Editing a nanobody against a Campylobacterales toxin

The target is a toxin from Campylobacterales, possibly a single domain of it: MEFVYDKKKNQILFEQRGLTFEQAIEIIAEEGVLLDFQHPNTEEYPNQKIMVISIDHYPHCIPYVMDGEKFILKTIFKDRRFKYLLEETDED

The starting nanobody, numbered sequentially rather than by an antibody scheme: EVQLVESGGGLVQAGGSLRLSCAASGSISNILNTGWYRQAPGKQRVVVASINNIGYITYSNSVKGRFTISRDNAKNTVYLQMNSLKPEDTAVYYCWLRASIRTKYWGQGTQVTVSS

Co-folded model of the target and the binder:
């Protein structure tokens, strides 16, 4: 299992949003993913899936495609629609 | 209430093998990440291995190649296969399980003793 990404896109993400793919990969490894689902725009992105993770206590989406055992990460963006995933029920 | 129950510890000769199990009781709908840490007497606890919900696995350098972590989602159980055991592996081994961003459970621990 391997994560792959475009280094030029990674630099743009850092400059524009303060985010890096390395940061996201560390969270995926250490905390797991909150959701993993098919990209809803199947016409333009038929083979693309989306992972949702928490970065700095805020939900972020990571679109990706699979190439064999490689996860090719496309970008990272905040998505307020997934805030419910960070809400926890009271402890049992 | 979720409880983690470790088993499989014990006394073994150097070079031997043990298989630890950690079973989660109660209702768990999600396991984001799970794994093992160990603590030898008088030392700080250290991470041994972990496995997350997309199958990503980590090992500490001291156990890589000798230990194998796996999980059985149907049984909510995580395993640690420990081969080529050394006296330095002697410790109490604890499993842990992260059910959500804020909810993490720990086991009571199982003793592993490796004699030379």
């Amino acid at each position: 299992m391997e994560f792959v990404y475009d280094k030029k896109k990674n630099q743009i993400l850092f400059e524009q949003r303060g985010l890096t793919f390395e940061q996201a990969i560390e969270i995926i490894a250490e905390e797991g993913v909150l959701l993993d689902f098919q990209h809803p725009n199947t016409e333009e992105y038929p083979n693309q899936k989306i992972m949702v993770i928490s970065i700095d206590h805020y939900p972020h989406c990571i679109p990706y495609v699979m190439d064999g055992e490689k996860f090719i990460l496309k970008t990272i963006f905040k998505d307020r629609r997934f805030k419910y995933l960070l809400e926890e029920t009271d402890e049992d | 209430e979720v409880q983690l129950v470790e088993s499989g510890g014990g006394l073994v000769q150097a070079g031997g093998s043990l298989r630890l199990s950690c079973a989660a009781s109660g209702s768990i709908s999600n396991i984001l990440n799970t794994g093992w840490y160990r603590q030898a007497p008088g030392k700080q606890r250290v991470v041994v291995a972990s496995i997350n919900n997309i199958g990503y696995i980590t090992y500490s350098n001291s156990v890589k190649g000798r230990f194998t972590i796996s999980r059985d989602n149907a049984k909510n159980t995580v395993y640690l296969q420990m081969n080529s055991l050394k006296p330095e592996d002697t410790a109490v081994y604890y499993c842990w399980l992260r059910a959500s961003i804020r909810t993490k459970y720990w086991g009571q621990g199982t003793q592993v003793t490796v004699s030379s």

All structures and effects on binding described here were computed, not measured in an experiment.

1. The mutant T34→M + A99→L + I101→V was predicted to bind more weakly than the template (the best design so far, here the starting one). In CDR3, I101 had rested against target L34 and hydrogen-bonded through its backbone to target E88, while binder T34 and A99 had no stable contacts. The mutant could not be placed reliably on the toxin, so the responsible edit remained unknown.

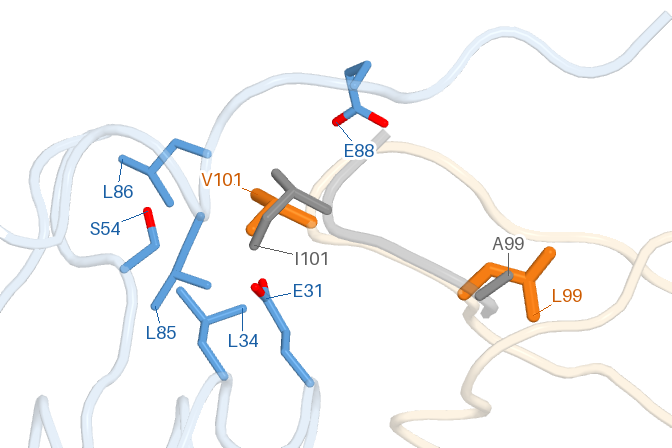
I101→V and A99→L near target L34, L86 and E88, with old side chains gray, new ones orange and target residues blue. Only one of the repeated predictions is pictured each time, with dashes for its possible hydrogen bonds; the description keeps to bonds found in a majority of the models.

2. With N53→K + G55→S + Y56→I in CDR2, predicted affinity decreased. N53 had hydrogen-bonded to the backbone of target V33, G55 had grazed target M1, and Y56 had lain against target M1, F3 and A29. No dependable binding mode emerged. Isoleucine may have covered that nonpolar patch less well than a flat ring, though the other edits could also have contributed.

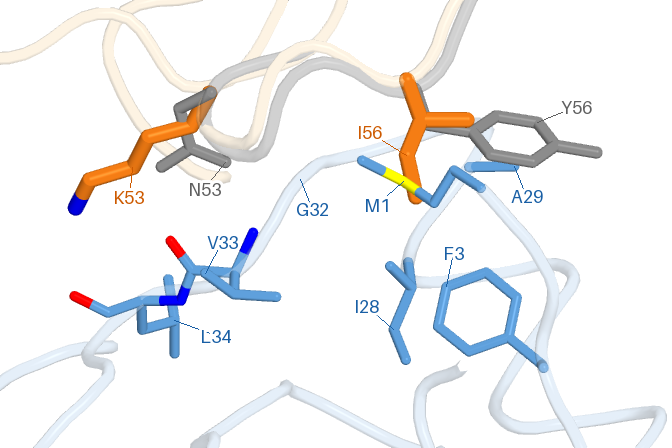
Y56→I and N53→K, overlaid on the template's pose, with target M1, F3, A29 and V33.

3. N53→L + I54→Y + R102→Y gave weaker predicted binding. Leucine has no side-chain group to reproduce the N53 hydrogen bond, and tyrosine might have crowded the site that I54 occupied among target I28, V33, M51 and F71. R102 had only brushed target E88. These explanations were tentative, since the mutant's position was uncertain.

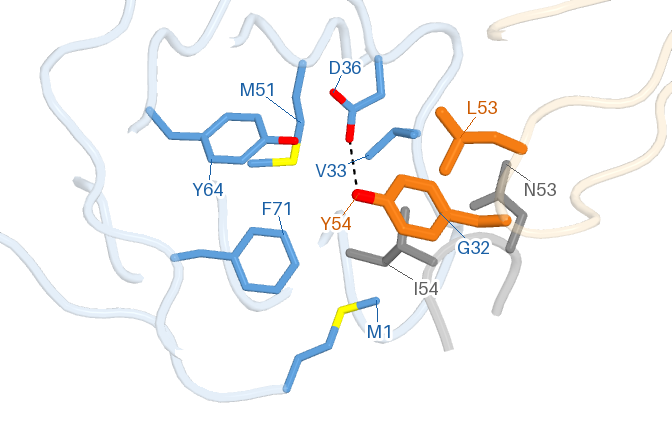
I54→Y and N53→L with target V33, M51 and F71.

4. Predicted affinity decreased for L32→W + I101→V + R102→T. In CDR1, L32 had lightly touched the target from E31 to L34, where there may have been little room for tryptophan. The CDR3 edits shortened the side chain against target L34 and removed a positive charge near target E88. Without a trustworthy pose, these effects could not be separated.

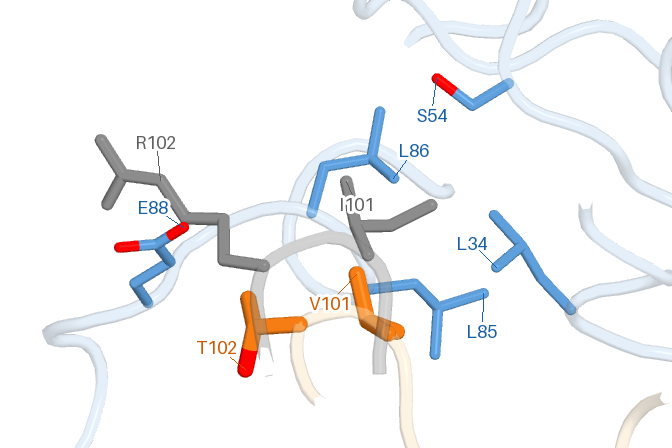
I101→V and R102→T with target L34, L86 and E88.

5. The mutant L32→F + I54→L + Y105→W was predicted to bind more weakly. It put another ring at binder position 32, moved the branch point of the side chain facing target V33 and F71, and enlarged Y105, which had no lasting contact. All three edits kept a largely nonpolar character, so shape may have mattered, but no convincing complex was obtained.

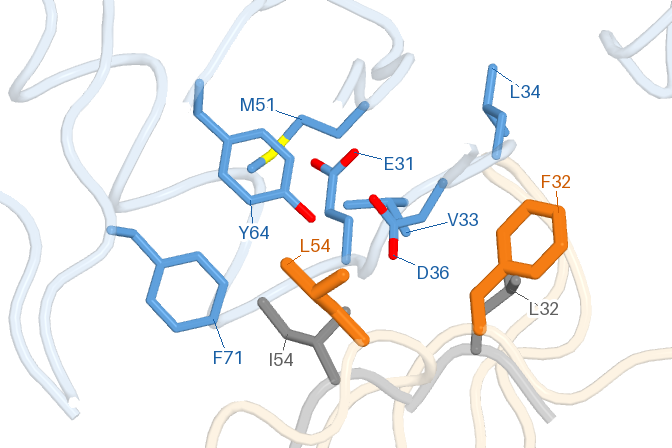
I54→L and L32→F with target V33, L34, M51 and F71.

6. S100→T alone left predicted affinity essentially unchanged, and the template was kept. The CDR3 serine had hydrogen-bonded to target E88, whereas threonine only skimmed it, and the neighboring I101 lost its backbone bond to E88 too. The contacts did not explain why these losses cost so little.

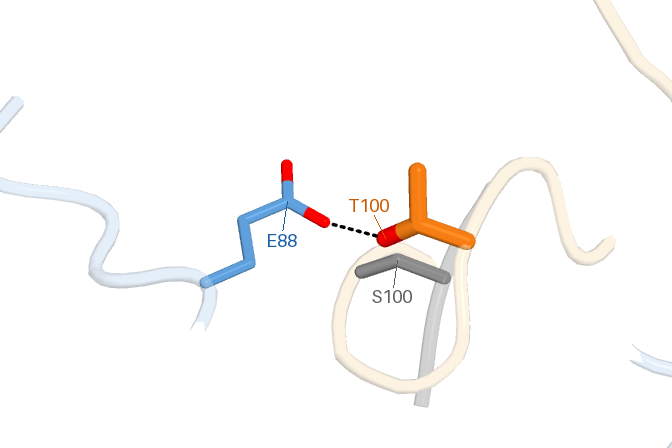
S100→T beside target E88.

7. For N33→V + N53→W + R102→H, predicted binding was weaker. Binder N33 and N53 had hydrogen-bonded to the backbone of target E30 and V33, respectively, and R102 had lain near target E88. Replacing both small amides with hydrophobic side chains plausibly removed two anchors, although the mutant gave no reliable pose in which to check this.

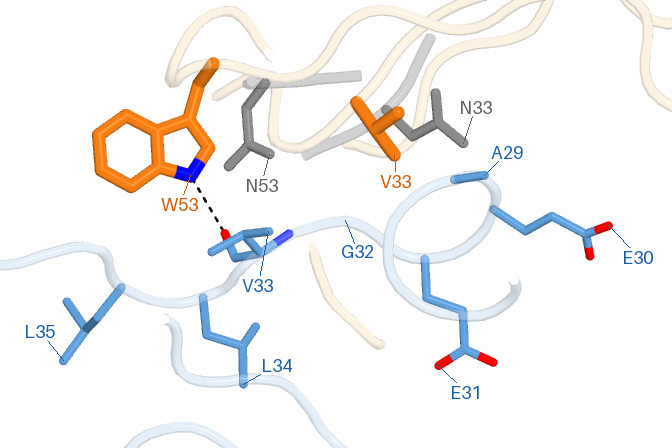
N33→V and N53→W with target E30, G32 and V33.

8. Predicted affinity decreased with N33→P + N52→D + Y105→E, and the binding mode was left unresolved. N52 had hydrogen-bonded to the backbone of target I28 and rested on target G32. Aspartate cannot donate a side-chain bond to a backbone carbonyl, and proline has no donor to replace that of N33. Two added negative charges may also have suited this acidic target poorly.

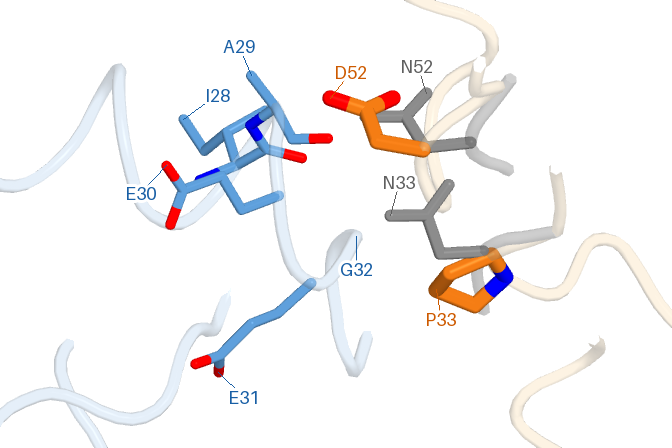
N33→P and N52→D, overlaid on the template's pose, with target I28, E30 and G32.

9. The mutant S29→R + N30→R + I101→V was predicted to bind far more tightly and became the template. Neither CDR1 residue had held a stable contact before. Now R30 formed a salt bridge with target E88 and hydrogen-bonded to the backbone of target L34, while R29 reached loosely toward target D90 and D92. V101 lacked the old backbone bond to E88 but nestled against target L86 as well as L34. Binder S100 shifted its bond to the E88 backbone, and A99 and R102 gained contacts with target D90 and E87, respectively. Charge complementarity was a plausible cause, particularly as I101→V had also appeared in two weakened mutants, but no edit was isolated.

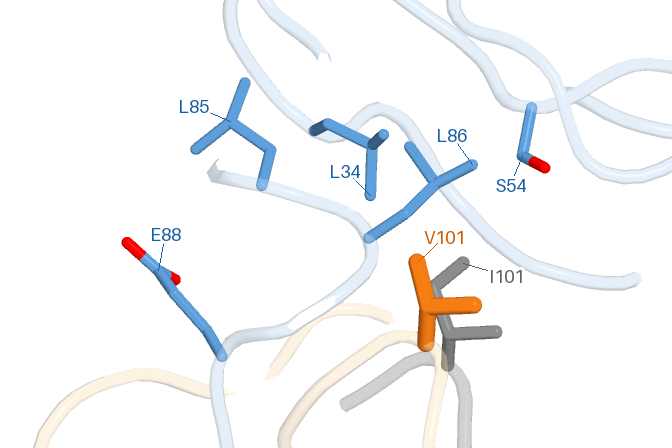
I101→V with target L34, L86 and E88.

10. Y105→S was predicted to bind more weakly. In the new template, this CDR3 tyrosine both lay against target D90 and hydrogen-bonded to it. Serine kept a hydroxyl but was apparently too short to reach. The salt bridge from R30 to target E88 also vanished, as did the packing of L32 on target L34 and A99 on D90, suggesting that the ring supported the surrounding interface.

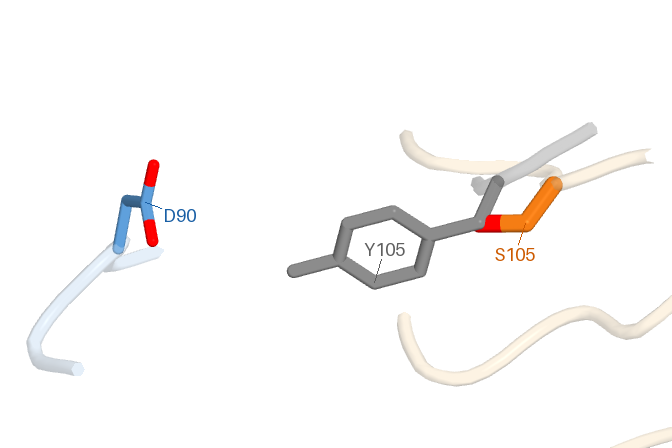
Y105→S beside target D90.

11. With R29→S + Y56→F + V101→P, predicted affinity decreased. F56 retained the tyrosine's contacts with target M1, F3 and A29. However, S29 lost the arginine's loose reach to the acidic tail, and P101 kept target L34 but not L86. The R30 salt bridge and the bond from N33 to the target A29 backbone also disappeared. New bonds from S100 and R102 to target E88 evidently did not compensate.

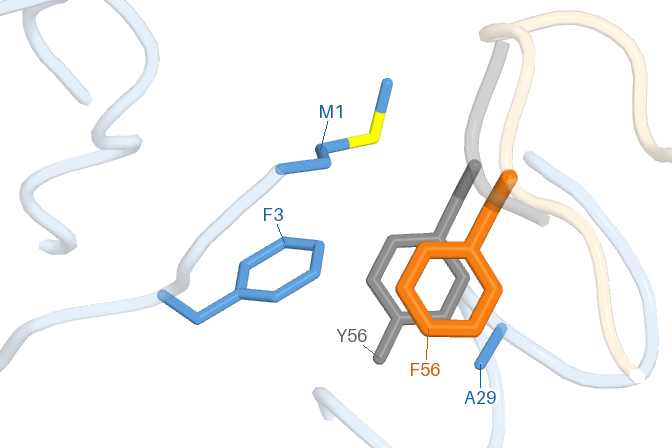
Y56→F with target M1, F3 and A29.

12. Weaker binding was predicted for N33→I + N52→F + V101→P. Both asparagines exchanged hydrogen bonds to the target's helical backbone for packing: I33 against target E31 and G32, and F52 against target I28, A29 and G32. P101 again missed target L86. The nanobody shifted, and although its arginines found new partners, R30 lost its links to target L34 and E88. Nonpolar bulk seemed a poor substitute for the directional bonds.

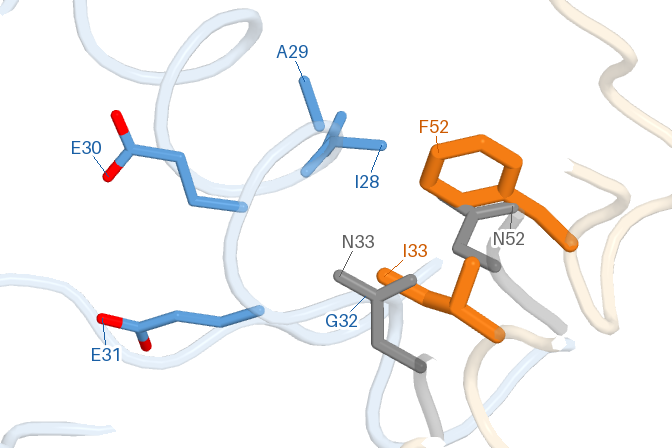
N33→I and N52→F with target I28, A29, E31 and G32.

13. The single edit N33→T increased predicted affinity, and this mutant became the template. Asparagine had hydrogen-bonded to the backbone of target A29 and E30. Threonine kept the E30 bond and added packing against target E30 and E31. The gain came despite lost contacts elsewhere, including a salt bridge from R102 to target E87. Threonine probably suited this helix end by combining a compact branch with a hydroxyl, which the valine, proline and isoleucine tried here lacked.

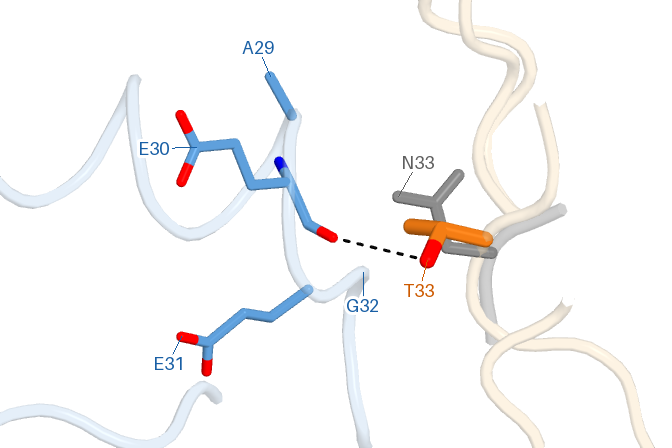
N33→T with target A29, E30 and E31.

14. The mutant S50→T + A99→L + S100→T was predicted to bind more tightly and was carried forward as the template. T100 preserved the serine's bond to the target E88 backbone and its contact with target T89, while adding packing on E88. L99 presented a larger side chain to target D90, and T50, like serine, only grazed target A29. Fuller coverage of the target's tail may have helped. S100→T had been neutral in mutant 6, so either the companion edits or the changed surroundings mattered.

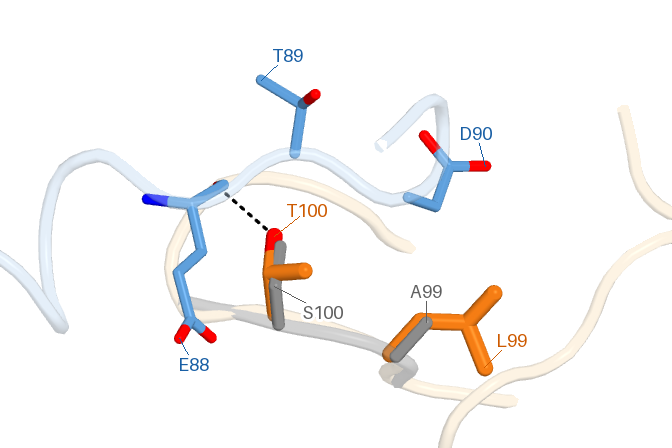
S100→T and A99→L with target E88, T89 and D90.

15. Predicted affinity decreased sharply with N52→Q. Glutamine kept the hydrogen bond to the backbone of target I28 and added one to target A29, and binder I54 and R98 also gained contacts. Yet R30 lost its bond to target L34, and T33 lost both its bond and its packing with target E30. One extra methylene in CDR2 appeared to displace the CDR1 anchors, outweighing the new interactions.

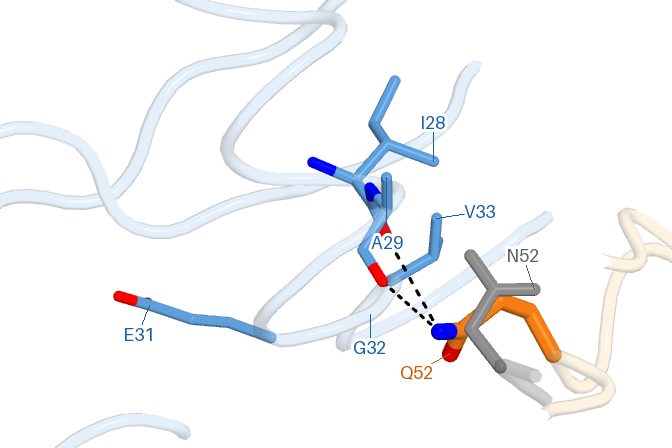
N52→Q with target I28, A29 and G32.

16. T50→A + I54→Y + G55→E was predicted to bind far more weakly. I54 had fitted against target V33 and F71, while T50 and G55 had only brushed target A29 and M1, respectively. No credible pose was found. Tyrosine may have been too bulky, as suspected in mutant 3, and glutamate both added negative charge and removed the flexibility of glycine.

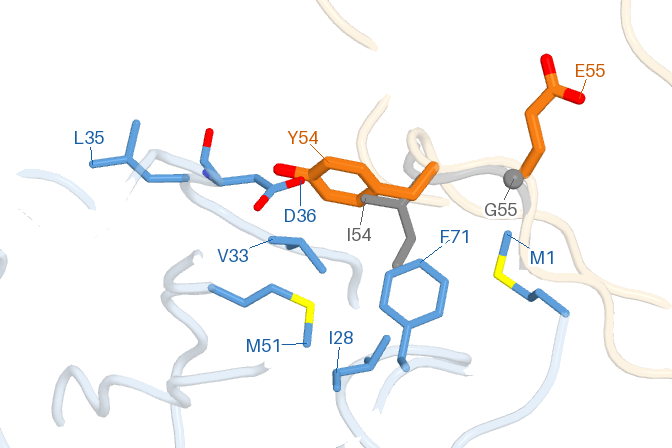
I54→Y and G55→E, overlaid on the template's pose, with target M1, V33, M51 and F71.

The best design was mutant 14, carrying S29→R + N30→R + N33→T + S50→T + A99→L + S100→T + I101→V. It had a confidently modelled interface and was predicted to bind far more tightly than the starting nanobody.

Its sequence was: EVQLVESGGGLVQAGGSLRLSCAASGSIRRILTTGWYRQAPGKQRVVVATINNIGYITYSNSVKGRFTISRDNAKNTVYLQMNSLKPEDTAVYYCWLRLTVRTKYWGQGTQVTVSS

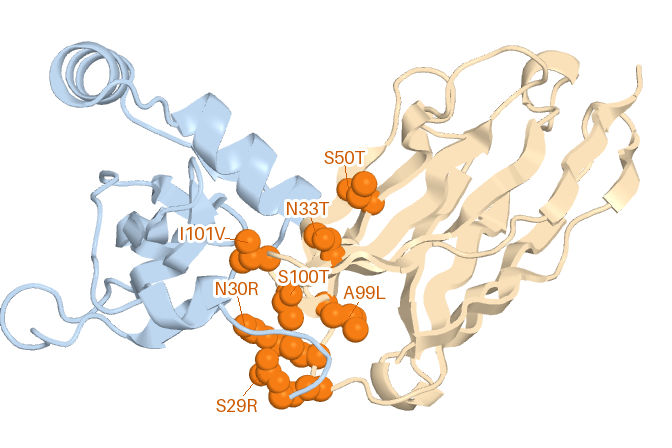
The whole final complex, with the target pale blue, the binder pale orange and side chains that differ from the start as orange spheres.

Against this toxin, the predictions favored a binder that engaged the acidic tail, the backbone from I28 to L34 and the nearby nonpolar patches together. Long cationic side chains suited binder positions 29 and 30, both of which formed salt bridges with target E88 in the final model. L99, T100 and V101 covered the target from L86 to D90, and position 105 favored tyrosine over serine for reaching D90. The target backbone called for compact hydrogen-bonding residues: threonine at binder position 33 and asparagine at 52 and 53. Binder I54 supplied a branched aliphatic group for target V33 and F71, and Y56 an aromatic ring for target M1, F3 and A29.

The clearest edits to avoid were lengthening N52 and shortening Y105, each tested alone. The predictions also disfavored added negative charge, nonpolar replacements for the backbone-bonding residues, large rings at binder positions 32 and 54, and proline at 101, although that evidence came only from combined edits.